# Reading a nanobody interface with a streptococcal TIGR04540 family protein

The target is a TIGR04540 family protein from Streptococcus, or possibly one domain of it: MSSIFDKYEYVAYPATVLTLTSELRVIIDDYREGKLDNREIEEIILFYANNNKEKLFDEDELNITVQRKLGKQRLNVLRNILKNNQK

The starting binder is a nanobody of 126 residues: DVQLVESGGGLVQAGGSLRVSCAASGRTDSIYSTGWFRQAPGKEREFVAAIRRSGERTYYADSVKGRFTISRDSAKNTVYLQMNSLKPEDTAVYYCAANDGPRRLRLPDLDAGLYWGQGTQVTVSS

Co-folded model of the target and the binder:
Amino acid sequence: MSSIFDKYEYVAYPATVLTLTSELRVIIDDYREGKLDNREIEEIILFYANNNKEKLFDEDELNITVQRKLGKQRLNVLRNILKNNQK
Amino acid sequence: DVQLVESGGGLVQAGGSLRVSCAASGRTDSIYSTGWFRQAPGKEREFVAAIRRSGERTYYADSVKGRFTISRDSAKNTVYLQMNSLKPEDTAVYYCAANDGPRRLRLPDLDAGLYWGQGTQVTVSS
Repeated sequence: MSSIFDKYEYVAYPATVLTLTSELRVIIDDYREGKLDNREIEEIILFYANNNKEKLFDEDELNITVQRKLGKQRLNVLRNILKNNQK
Repeated sequence: DVQLVESGGGLVQAGGSLRVSCAASGRTDSIYSTGWFRQAPGKEREFVAAIRRSGERTYYADSVKGRFTISRDSAKNTVYLQMNSLKPEDTAVYYCAANDGPRRLRLPDLDAGLYWGQGTQVTVSS
């Protein structure tokens, strides 16, 4: 019923890969600053993986623009969340 | 800390336009979003519009969509609300509010974490 995007000022459906990447940078930085807890960032990232997959992924790997623009530390956060939630 | 000062309120005839401003000072680099609320006599304070600094996202209450525009001048640390096609029901004290985190301004549980201005009166005569 309620979405995590009802609670937080994040864009649920970014229009482009660049907009998605910009939003991911904001979200991950907020998490690293303690403004999101582990459950909340996992919920957001999984939402993007399910509802924005064509922008987030290129076939079976993260989009190269996402990888390049996030930087190594943010990319590690993103990859760990995705890996820990594979089912 | 952040201080917010509203200006630009006044009396205007129905159908007219008015622009209100919210100037921020102090620790303005800590501002996440800035927005406007309004309160008419005898009514609860209600959300009007907000703008997120990062990504330049804007949000509007349904009652003002298409008539009001929120914008930001980062060089002046000022947020504007352009109000067009004004109606008597838009009469209220307009308050600027800002937060320092990603929670939506319009959620009731954000009151404790918000910075508020003192308000500016907007009166729309019929």

Numbering runs sequentially along each chain, without an antibody scheme. The target site combines helical residues F5, D6, K7, T19, E23, V26 and D30 with loop residues Y8 to V11 and K35. The binder meets it with all three antigen-binding loops: CDR1 near D30, CDR2 near E9, V11, E23 and V26, and CDR3 along F5 to Y10. All structures and binding effects here are computed, and none has been measured.

## 1. R52H/Y59H

The CDR2 mutations R52H/Y59H are expected to reduce affinity. In the starting design, binder R52 forms a salt bridge with target E23 and a hydrogen bond to the E9 backbone, while binder Y59 rests against E9. Histidine is shorter than either and mostly uncharged, but the mutant has no reliable pose to show which change matters.

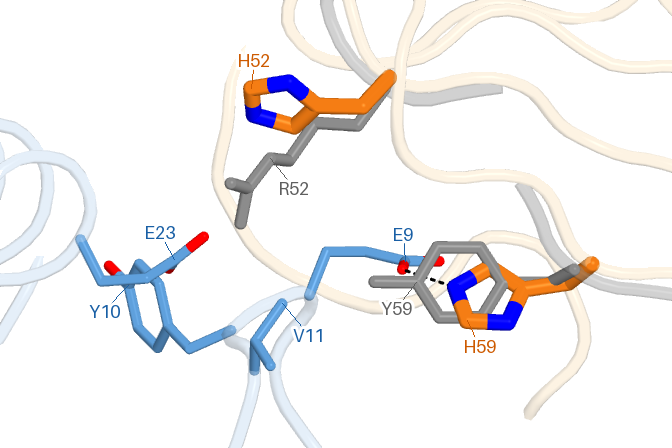
R52H/Y59H near target E9 and E23, with old side chains gray, new ones orange and target residues blue. Throughout, dashed lines are the polar contacts of just the one model drawn; the text counts only contacts that most of the models share.

## 2. R52H

With R52H alone, predicted affinity falls sharply. Histidine probably lacks the reach and charge to pair with target E23. Since neither this design nor the previous one docks convincingly, their difference is weak evidence about Y59H.

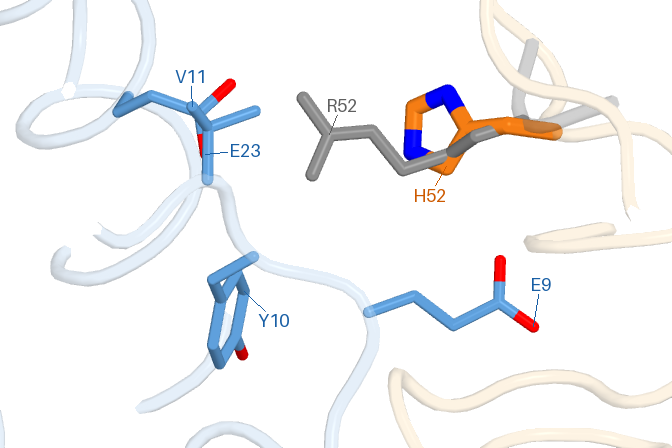
R52H with target E9, Y10, V11 and E23.

## 3. Y32F/R52P

Y32F/R52P is predicted to impair binding severely. Binder Y32, in CDR1, lies against target D30 and hydrogen-bonds to it. Phenylalanine lacks the hydroxyl, while proline removes the charge at 52 and constrains the backbone. No dependable pose emerges, and either mutation could be responsible.

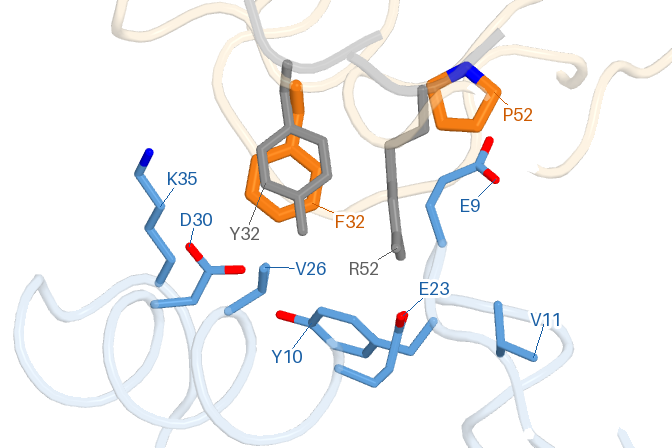
Y32F/R52P near target E9, E23 and D30.

## 4. R103Y/A112S

For the CDR3 pair R103Y/A112S, predicted affinity drops steeply. Binder R103 touches target Y8 and sits near the similarly charged K7, while binder A112 makes no steady contact. Removing a repulsion might seem helpful, yet the pose becomes uncertain, and the contacts do not say why.

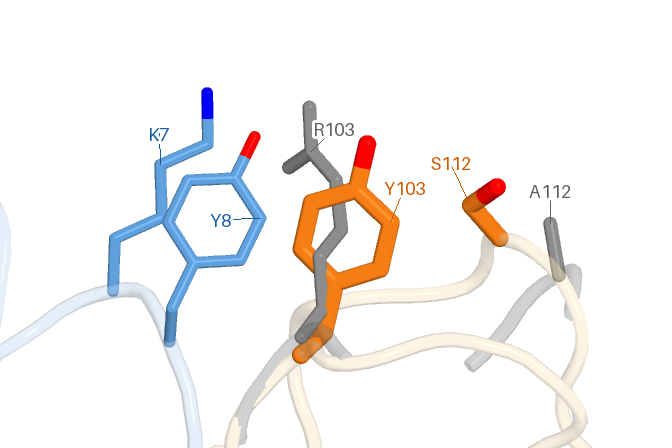
R103Y/A112S with target K7 and Y8.

## 5. R52M

R52M is expected to reduce affinity greatly. Methionine is long and flexible like arginine but cannot form a salt bridge with target E23. The binder is no longer placed reliably, suggesting that length alone is insufficient.

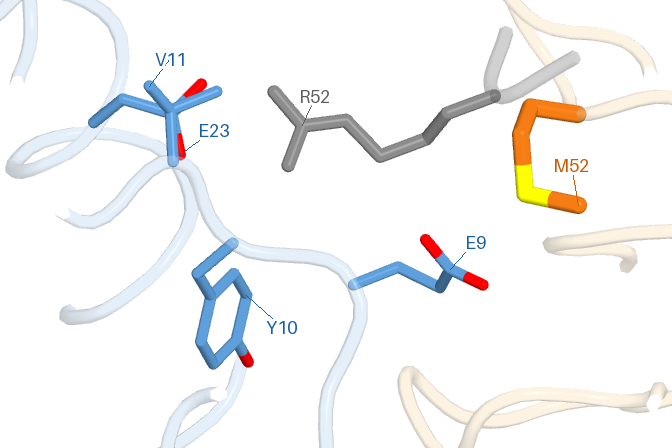
R52M near target E9 and E23.

## 6. Y32I/R103G

Predicted affinity falls far with Y32I/R103G. Isoleucine cannot hydrogen-bond to target D30 through its side chain, and glycine removes the side chain beside target Y8. Without a settled pose, these effects cannot be separated.

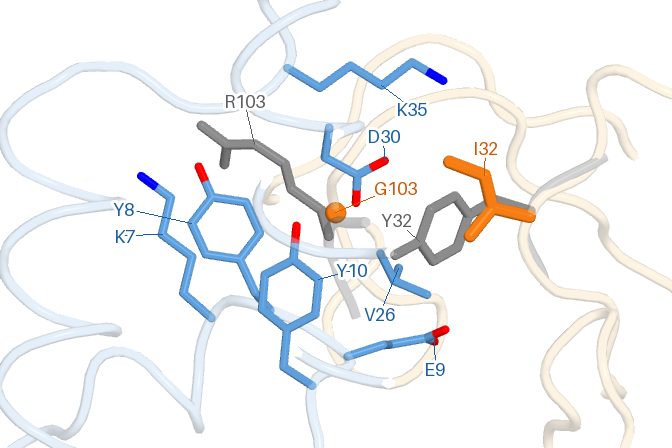
Y32I/R103G overlaid on the earlier pose, near target K7, Y8 and D30.

## 7. D100E

D100E is predicted to impair binding badly. Binder D100 only grazes target K35, and glutamate keeps its charge, so the contacts do not explain why the docking becomes unreliable. The shorter side chain may help shape CDR3.

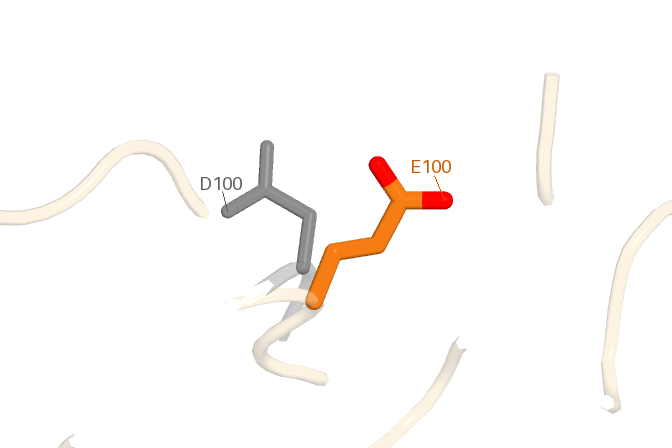
D100E, with no target residue close enough to be drawn.

## 8. R52F/L107I

R52F/L107I brings a large fall in predicted affinity. Phenylalanine offers target E23 no charge partner, and binder L107, in CDR3, has no consistent target contact to lose. The unresolved pose echoes other R52 replacements, though L107I may contribute.

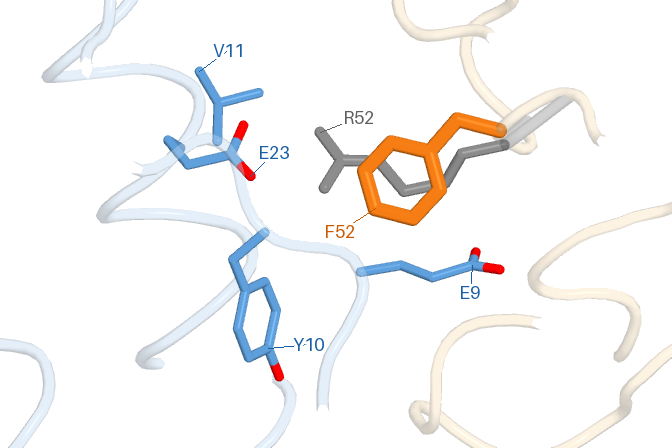
R52F overlaid on the earlier pose, near target E9 and E23.

## 9. R57Y

R57Y, in CDR2, is expected to reduce affinity. Tyrosine leans on target V11 as arginine did, and binder Y59 even gains a hydrogen bond to target E9. These contacts do not account for the decline.

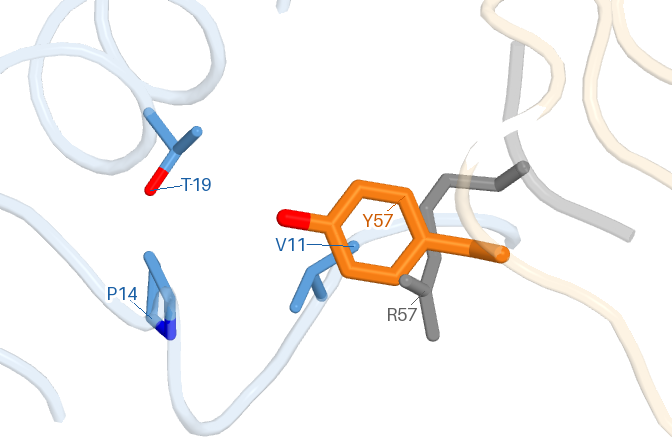
R57Y with target V11, P14 and T19.

## 10. R104K/L105W

With R104K/L105W in CDR3, predicted affinity rises, making this the best design so far. Like the arginine, binder K104 lies along target D6 to E9 and hydrogen-bonds to the F5 and K7 backbones. It gives up a hydrogen bond to the Y8 backbone but gains a salt bridge with E9.

Binder W105 only brushes E9, losing the backbone hydrogen bond that L105 made, and binder R103 is no longer close to target K7. Better charge pairing is a plausible explanation, but neither mutation is tested alone. Both are carried forward.

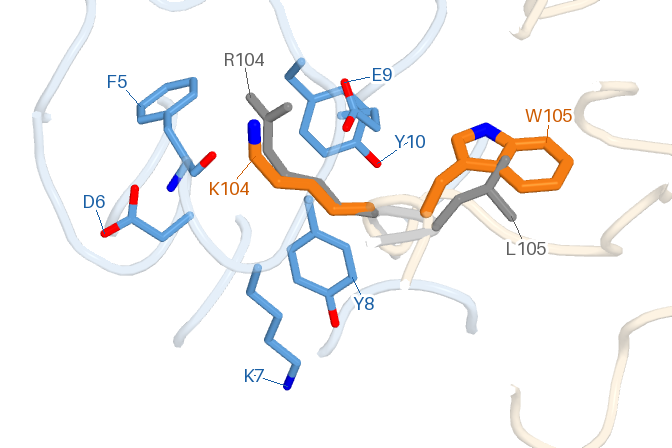
R104K/L105W beside target F5 to Y10.

## 11. Y32R

Y32R is predicted to impair binding strongly. In the best design so far, binder Y32 hydrogen-bonds to target D30 and rests against both D30 and K35. Arginine could pair with D30, but no trustworthy pose appears, perhaps because it lacks the ring or is repelled by K35.

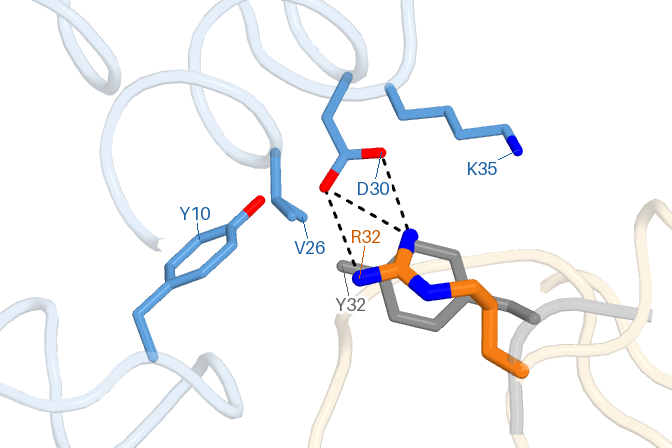
Y32R with target Y10, V26, D30 and K35.

## 12. R52L/Y59F

Predicted affinity plunges with R52L/Y59F. Binder R52 now touches target V26 as well as E23 and E9, and binder Y59 hydrogen-bonds to the E9 backbone. Both replacements keep nonpolar surface but remove polar groups, which may explain the uncertain placement.

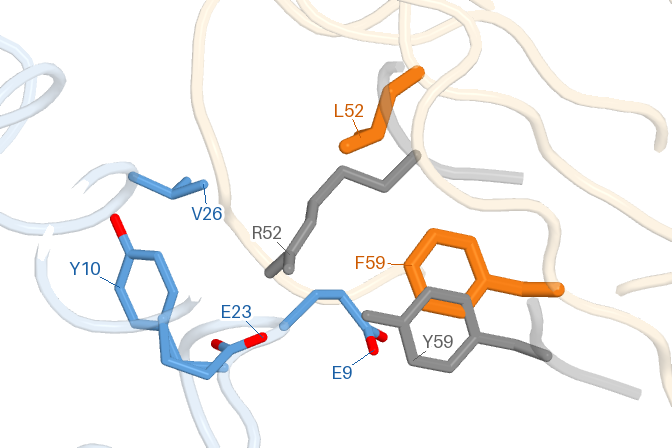
R52L/Y59F near target E9, E23 and V26.

## 13. G55L

G55L, in CDR2, leaves predicted affinity about unchanged. Glycine scarcely reaches target S22, whereas leucine settles against S22 and V26. There seems to be room here, but filling it brings no clear benefit, and the mutation is not kept.

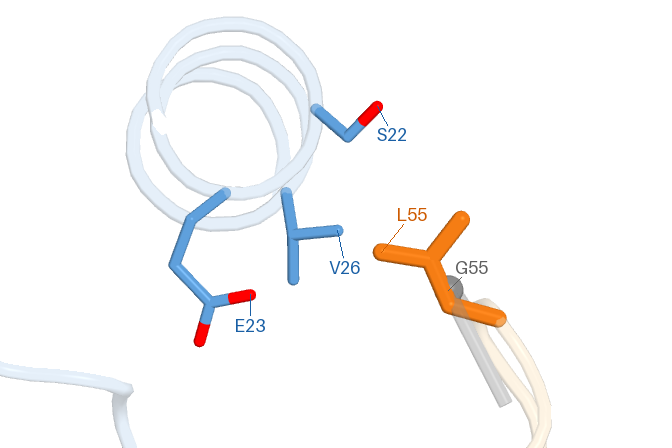
G55L with target S22, E23 and V26.

## 14. R103D/K104R

R103D/K104R is expected to reduce affinity drastically. It reverses the charge beside target Y8 and replaces the lysine that pairs with target E9, leaving no credible pose. The starting design docks with R104, so suspicion falls on D103, though this pair cannot establish that.

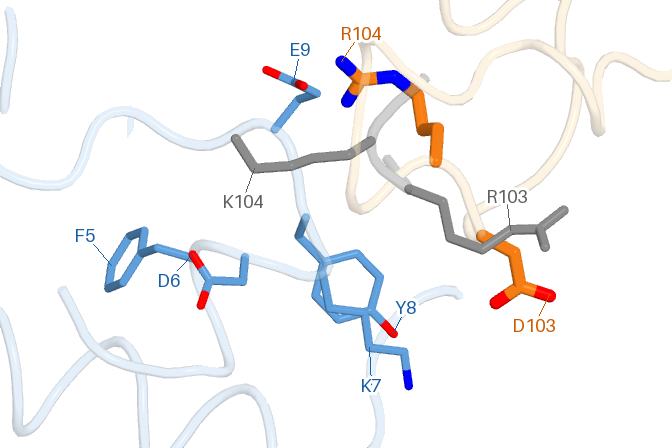
R103D/K104R overlaid on the earlier pose, beside target F5 to E9.

## 15. Y32T

Y32T sends predicted affinity far lower, and the pose is again in doubt. Threonine keeps a hydroxyl but is probably too short to reach target D30 or cover K35. Together with Y32R, this suggests that hydrogen-bonding ability alone cannot replace tyrosine.

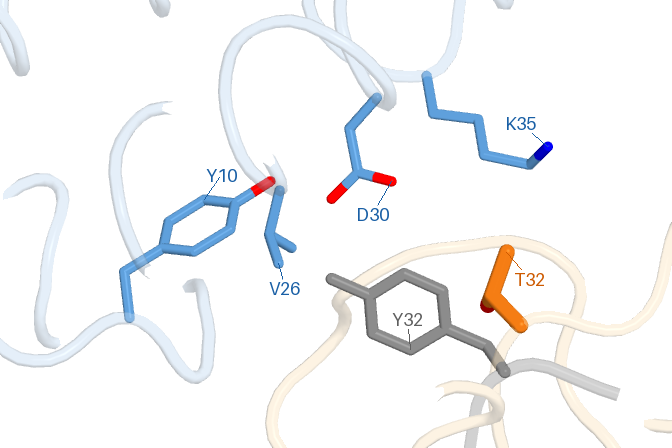
Y32T near target D30 and K35.

## 16. R52N

R52N is predicted to impair binding heavily, with no clear docking position. Asparagine can donate hydrogen bonds but is short and neutral. As with histidine and methionine, the likely problem is the missing salt bridge to target E23.

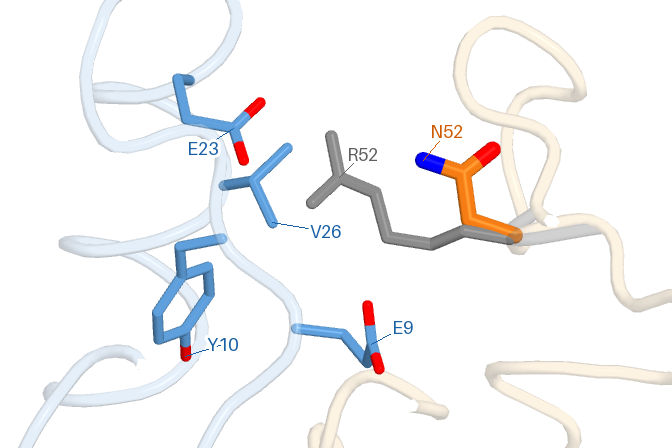
R52N overlaid on the earlier pose, near target E9, E23 and V26.

## 17. R57K/P102T

For R57K/P102T, predicted affinity falls markedly. Binder R57 contacts target V11, while binder P102 in CDR3 nestles against Y8, Y10 and K35 and shares a backbone hydrogen bond with E9. Losing proline's rigid ring could loosen that fit, but the unreliable pose cannot exclude an effect of K57.

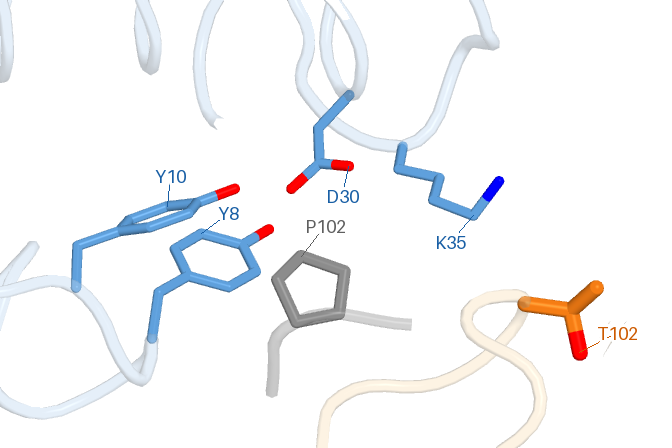
P102T overlaid on the earlier pose, near target Y8, Y10 and K35.

## 18. Y32P/G101S

Y32P/G101S is expected to reduce affinity substantially. Proline removes the aromatic ring and hydroxyl facing target D30, while serine restricts a CDR3 glycine that just skims target K35. Either could underlie the poorly defined pose.

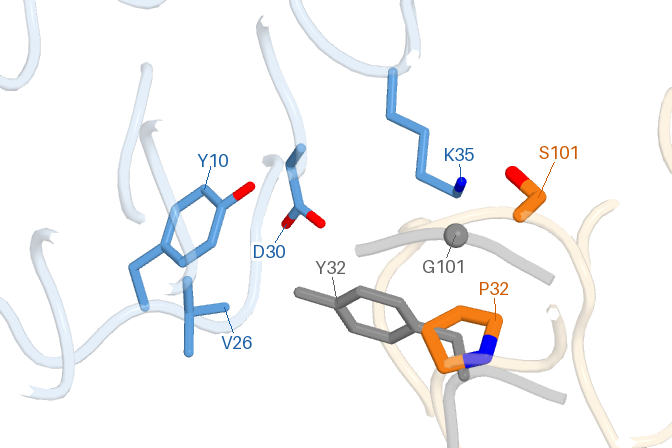
Y32P/G101S near target Y10, D30 and K35.

## 19. G55D

G55D is predicted to improve binding and becomes the best design so far. Where glycine lightly touched target S22, aspartate sits near the negatively charged E23, and binder R103 is again close to target K7. Both pairings should repel, so the contacts do not explain the gain. An effect on the shape of CDR2 is possible.

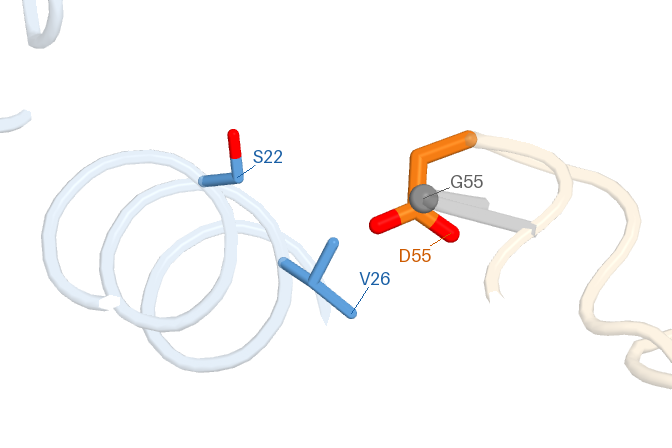
G55D with target S22 and V26.

## What this target wants from a binder

The best design overall carries G55D/R104K/L105W: DVQLVESGGGLVQAGGSLRVSCAASGRTDSIYSTGWFRQAPGKEREFVAAIRRSDERTYYADSVKGRFTISRDSAKNTVYLQMNSLKPEDTAVYYCAANDGPRKWRLPDLDAGLYWGQGTQVTVSS

Its predicted affinity is far higher than that of the starting design, although the modelled interface is only moderately confident.

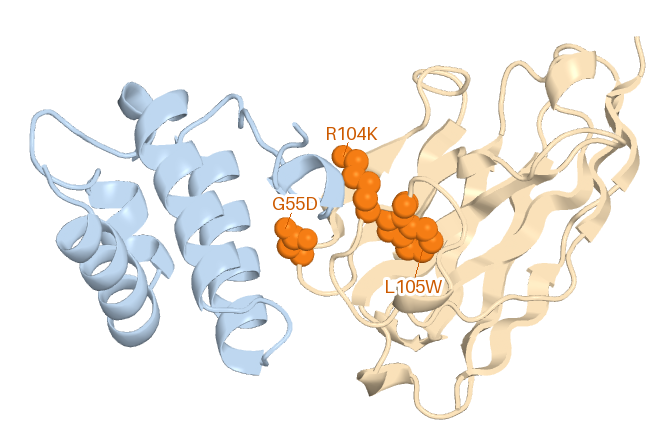
The final complex, with the target pale blue, the binder pale orange and mutated side chains as orange spheres.

The predictions favor a long, positive arginine at binder position 52, facing target E23 and V26, and a tyrosine at 32, offering a ring and hydroxyl to the D30 and K35 patch. Every replacement tried at either position lowers predicted affinity, including those made alone.

Along target F5 to Y10, they favor a CDR3 that makes backbone hydrogen bonds, with the rigid P102 against Y8 and Y10, R103 beside Y8, and K104, accompanied by W105, pairing with E9. Binder Y59 adds a hydrogen bond to the E9 backbone. These preferences are less certain, because those positions change only in pairs. In CDR2, arginine is preferred to tyrosine at 57, beside target V11, and aspartate to glycine or leucine at 55.

The predictions argue against removing the charge at 52, replacing the tyrosine at 32 or lengthening D100 to glutamate. They also caution against judging by contacts alone, since added packing can be neutral and a design with neighboring like charges can still come out ahead.